Scientist: The target is a lipid A 3-O-deacylase-related protein.

Target sequence: MSRFKWLVVLNILLVCLLGQSSGYASDSQIELWDYTTSNDNERDLDTTSLHILRQISATDHRTLYRGITITRPRGDIFWDDETHNSSAVGAGPVYLLRYEQPQSGKLSAALDVSGGILLYNKKFPYGGQYYNFMWRIGPQLIYRMNEHSYINIGYTLMHVSNGLRTHNPGYDSHGISWGFVAKF

Starting minibinder: MSKNEEIVIQVEISKFPSKNSSKGRLLKLLADALVFQRIGKSVLKIIAKKTGNKDVYDFLFLI

Predicted complex (target, then binder):
Amino acid sequence: MSRFKWLVVLNILLVCLLGQSSGYASDSQIELWDYTTSNDNERDLDTTSLHILRQISATDHRTLYRGITITRPRGDIFWDDETHNSSAVGAGPVYLLRYEQPQSGKLSAALDVSGGILLYNKKFPYGGQYYNFMWRIGPQLIYRMNEHSYINIGYTLMHVSNGLRTHNPGYDSHGISWGFVAKF
Amino acid sequence: MSKNEEIVIQVEISKFPSKNSSKGRLLKLLADALVFQRIGKSVLKIIAKKTGNKDVYDFLFLI
């Protein structure tokens, strides 16, 4: 277990946090996240999500999961010259791909990349649809408590949109994720 | 459920960047996260009990 791996994880987290202001990280990453943060006064949205995932394949460095996401978004959006409060409950299928560094100790770093579809009980956000597509990417720190149980904590960037419609009120967010992994 | 299959419960709180977010909304966000964590833990407990995996069940009891 080396300081070098910790420094890599820390630098990834710092780049993700700093990428919310346009700027000075690598051009490809900043261009993606500059697109996602341009809405600073039109939206005040947050969400809590639960991902329940089952492993469907694994290699030495990659594990593919699928399952369901349950989500509870809420907040305000400026639309049609008015501020509208909206909220919903959503759920849908999700895939998650976890790229994990090989480790001989209890700690490792990983990158999660995930995609899914969300179906809501109301149109969300205001002006949107009963469905959205969800994409997530984020670094994770994994602590292996024993052979059958480990936890992760990490930082996640999330993009939500209704996809291919010409009027697509999407939103992007960032936040903290934590999880419990059990091997049965 | 096959042996050695991983199940992941992940809770995530996400916020759209905004200058004007309120403390009341943050408390609601955290409350939702605690509810979701309890649901996820319960899902794992049910699976651990049905599969007879005592090591996982004992772990979940501690957390």

All structures and binding outcomes here are predicted from modelled complexes, not measured.

What does the first step, Q10L in the binder's strand, do?

Colleague: It is predicted to weaken binding. Leucine keeps the backbone pairing and packing with target H51 and reaches target W178, but cannot make glutamine's hydrogen bond to target R136. A greasy side chain may be poorly suited to these partly polar surroundings.

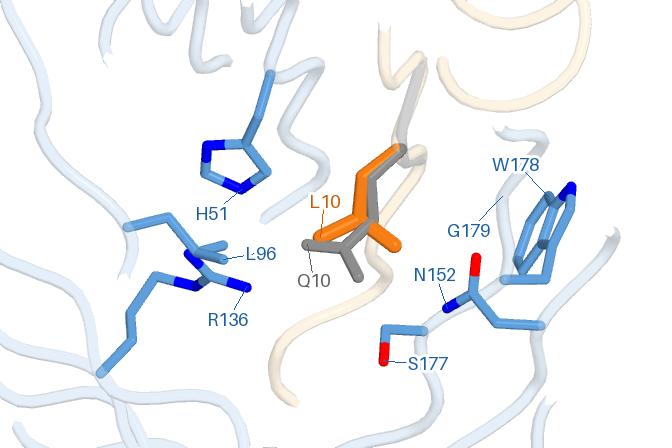
Q10L, with the old side chain gray, the new one orange, and target residues including H51, R136 and W178 blue. Throughout, dashed lines are the polar contacts of just the one model drawn; the text follows the consensus of the predictions, so the two can differ.

Scientist: And E12D, further along the strand?

Colleague: Predicted binding is weaker. Glutamate pairs with the backbone of target S49, hydrogen-bonds to target H51 and forms a salt bridge with target R136. Aspartate holds no lasting contact, and binder K15 and F16 lose their backbone pairing too. The charge is unchanged, so reach probably matters.

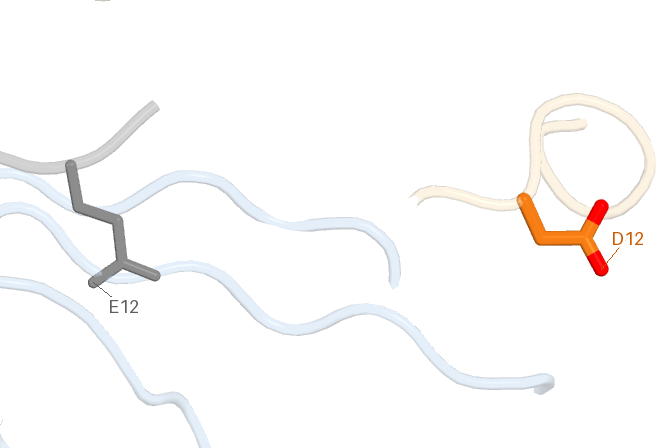
E12D, with the old binder laid onto the new pose.

Scientist: What about A33Q, in the first helix?

Colleague: That is a large predicted loss. Alanine rests against target W178, whereas the glutamine variant has no reliable placement on the target. I infer that the space only fits something small.

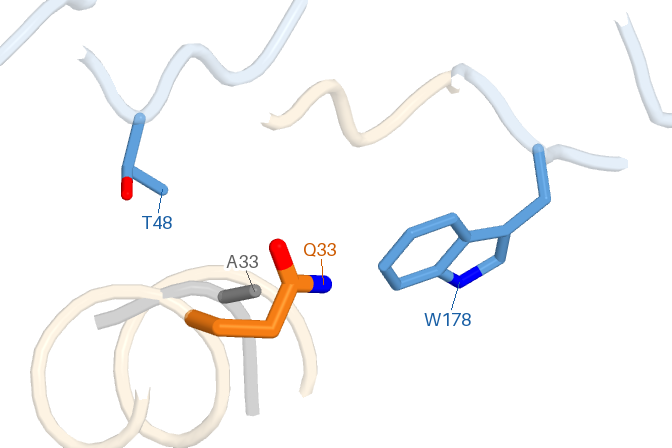
A33Q beside target T48 and W178.

Scientist: Back in the strand, how does Q10E fare?

Colleague: The modelled interaction gets weaker. Glutamate might be expected to attract target R136, yet it keeps none of glutamine's contacts, and binder F16 loses its hold on target L45. A charge may be hard to accommodate here.

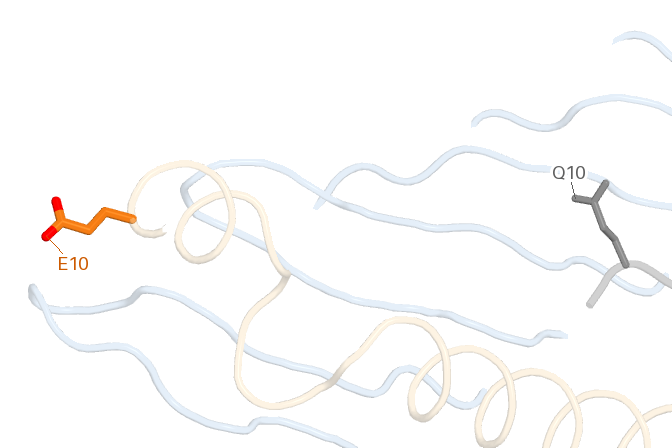
Q10E, with the earlier binder superimposed on the new pose.

Scientist: What happens with S14P, also in the strand?

Colleague: It is predicted to weaken binding greatly. Serine's backbone hydrogen-bonds to that of target T47; with proline, no dependable complex emerges. Proline lacks an amide hydrogen and restricts the backbone, so it likely disrupts strand pairing.

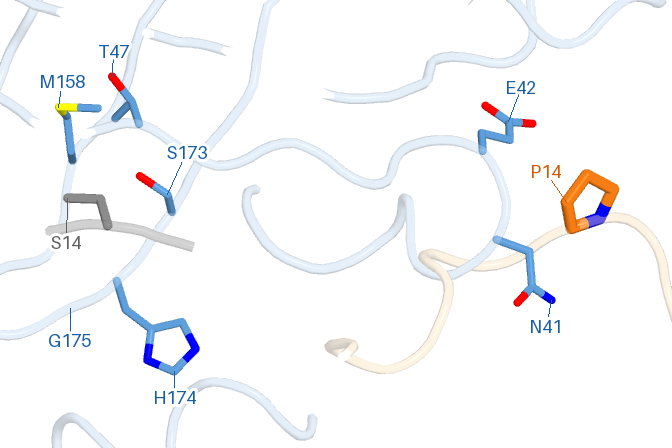
S14P laid onto the earlier design's pose, near target T47, M158 and H174.

Scientist: And the first-helix mutation G40V?

Colleague: Predicted binding is much weaker. Glycine only grazes target L50, and with valine the binder's position becomes uncertain. Having no side chain may be what lets the helix lie close to the target.

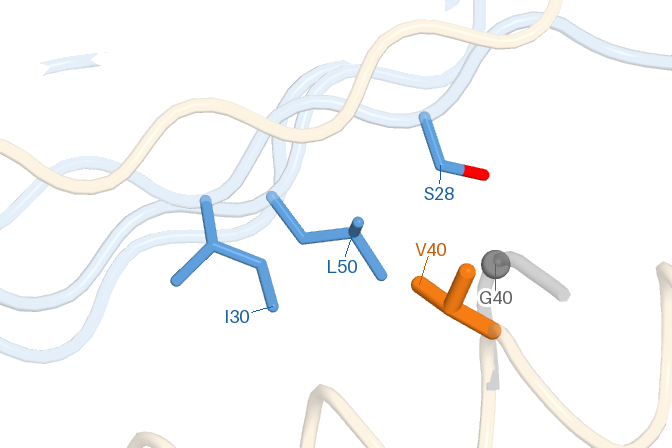
G40V with target S28, I30 and L50.

Scientist: What does Q10S do?

Colleague: Predicted binding is about the same, so the starting design remains the running best. Serine retains the backbone pairing and packing with target H51 but drops the hydrogen bond to target R136. Losing that bond therefore seems insufficient to explain leucine's result. Together, the variants suggest a preference for a neutral, polar residue.

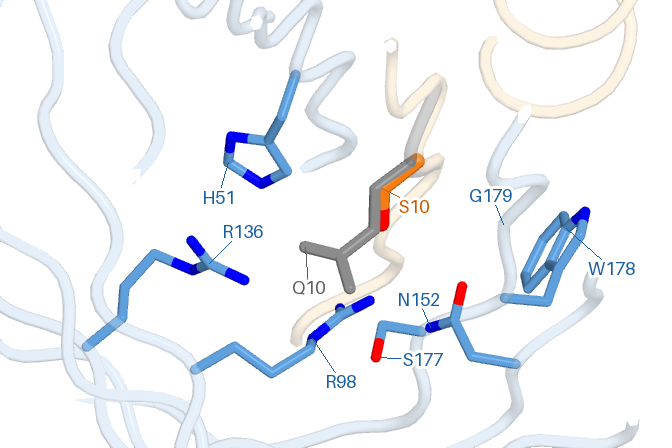
Q10S among target H51, R136 and S177.

Scientist: How about N4H, in the loop before the strand?

Colleague: The modelled interaction gets far weaker. Asparagine makes a backbone hydrogen bond to target F184, and the histidine variant cannot be placed with confidence. Histidine could offer the same backbone bond, so the contacts don't explain this result.

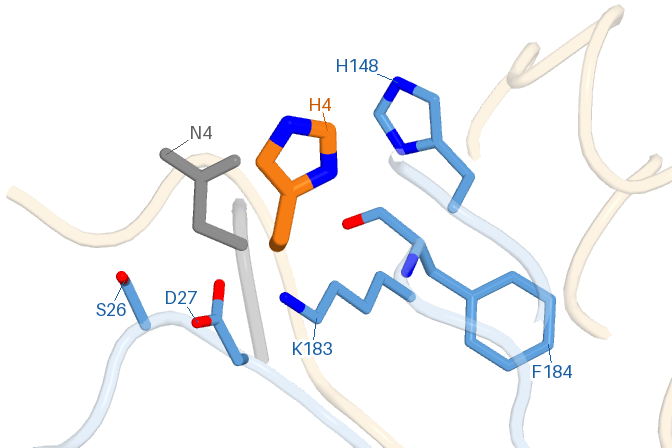
N4H near target H148, K183 and F184.

Scientist: And E6D, in the same loop?

Colleague: Predicted binding is essentially unchanged, and the mutation is not kept. Aspartate preserves the hydrogen bonds to target Q55 and Y65, loses target Y150, and gains a salt bridge with target K183. Those changes may roughly cancel.

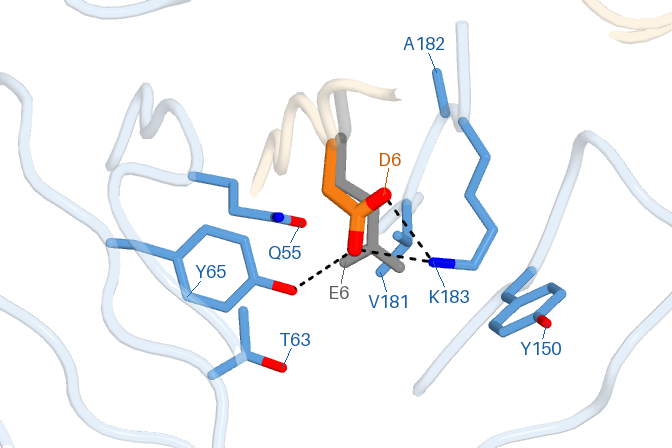
E6D with target Q55, Y65, Y150 and K183.

Scientist: What comes of Q37Y, in the first helix?

Colleague: A large predicted loss. Glutamine hydrogen-bonds to target W178 and lies against target F180. Tyrosine yields no trustworthy arrangement to inspect, but its rigid ring may crowd those aromatic residues.

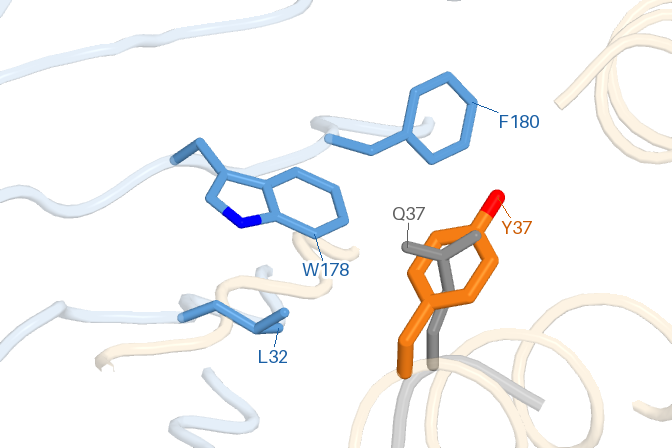
Q37Y beside target L32, W178 and F180.

Scientist: What does the strand mutation I13R do?

Colleague: It is predicted to weaken binding. Isoleucine nestles against target T48 and W178 while pairing with the backbone of target I176. Arginine finds no stable partner, and the binder sits differently. That largely nonpolar spot probably disfavors a long, charged side chain.

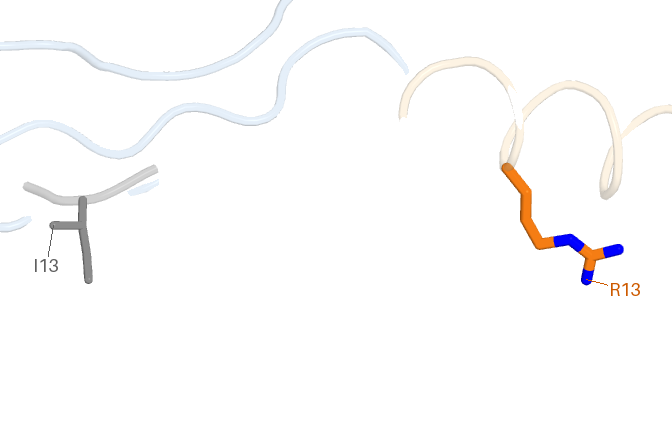
I13R, with the old binder overlaid on the new pose.

Scientist: And R25H, early in the first helix?

Colleague: Predicted binding is weaker. Arginine forms salt bridges with target D44 and D46 and hydrogen-bonds to the D44 backbone. Histidine merely touches target D46. Shorter and mostly uncharged, it seems a poorer match for this acidic patch.

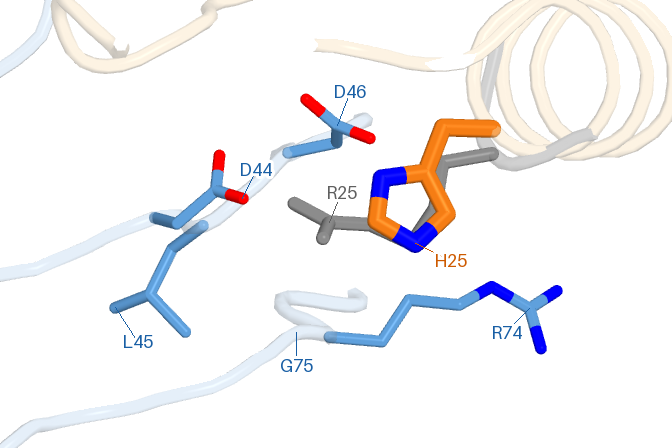
R25H near target D44, D46 and R74.

Scientist: How does L44M fare, further along that helix?

Colleague: It is predicted to strengthen binding, and this design becomes the running best. Leucine contacts target A182 and F184; methionine contacts target A182 and F180. Binder L60 also meets target F180 as binder Q37 leaves it, and binder K15 gains a salt bridge with target D44. Methionine's flexible, unbranched chain may settle more easily into this hydrophobic surface.

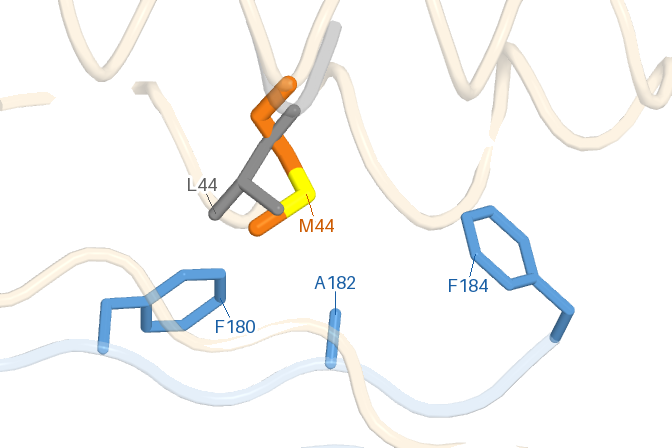
L44M with target F180, A182 and F184.

Scientist: With L44M in place, what does K15V in the strand do?

Colleague: It brings a large predicted gain and joins L44M in the running best. Lysine has the salt bridge with target D44, packing against target D46 and backbone pairing with target H174. Valine instead pairs with target I176 and leans on target W178, as binder I13 did before.

The strand has slid by two residues: binder I7 replaces E5 opposite target F184, and binder V8 replaces E6 opposite target Q55. Because side chains alternate sides along a strand, this shift keeps each facing the same way. Valine suits strands and extends the binder's hydrophobic row of I7, I9, V11 and I13, which plausibly favors the new alignment, or register.

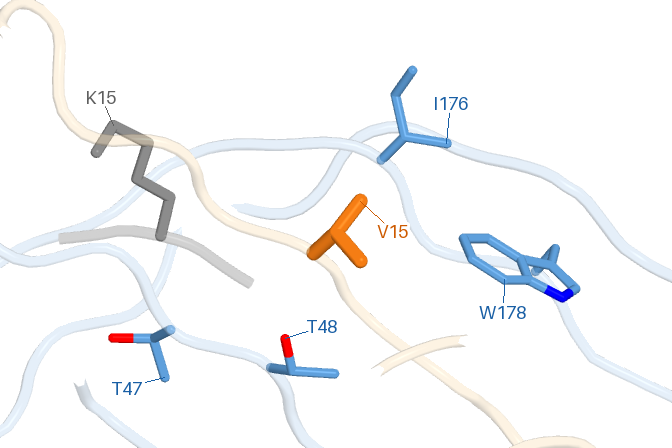
K15V near target I176 and W178, with the old binder laid onto the new pose.

Scientist: And S14L on that design?

Colleague: The modelled interaction gets much weaker, so serine stays. In the shifted strand, serine pairs with target S49 and hydrogen-bonds to target S177. With leucine, the strand slips back toward its earlier register. Leucine pairs with target T47 and lies against target T156, M158 and H174, where binder F16 sits in the running best. Its added packing apparently cannot make up for that rearrangement.

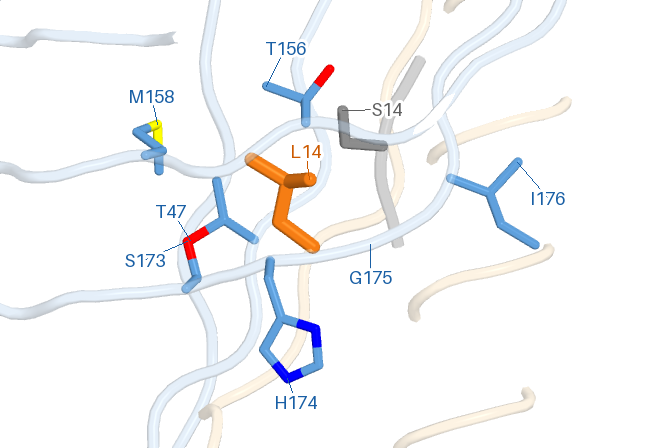
S14L near target T47, T156 and M158, with the old binder superimposed on the new pose.

Scientist: Which design is best overall?

Colleague: The one carrying L44M and K15V. Its predicted binding is far stronger than the starting design's, and its interface is modelled with confidence.

Final sequence: MSKNEEIVIQVEISVFPSKNSSKGRLLKLLADALVFQRIGKSVMKIIAKKTGNKDVYDFLFLI

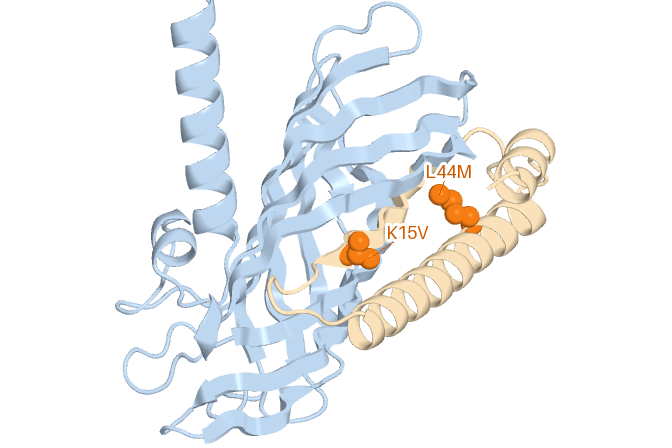
The final complex, with the target pale blue, the binder pale orange, and the side chains changed by K15V and L44M as orange spheres.

Scientist: So what does this target want from a binder?

Colleague: The predictions favor a strand, binder I7 through F16, that pairs its backbone with target strands on both sides. One face should be hydrophobic at binder positions 7, 9, 11, 13 and 15, running along target F184, F180 and W178. On the other, they favor small, polar S14, with F16 against target T156 and M158. Binder position 10 prefers a neutral polar residue and position 12 glutamate over aspartate, though both were only varied before the register shifted.

In the first helix, the predictions favor arginine at binder position 25 for target D44 and D46, and methionine at 44 for the patch around target F180 and A182. Binder F36 also packs broadly around target L50, though it was never varied. They argue against extra bulk at binder positions 33, 37 and 40, proline or leucine at 14, arginine at 13, and histidine at 4.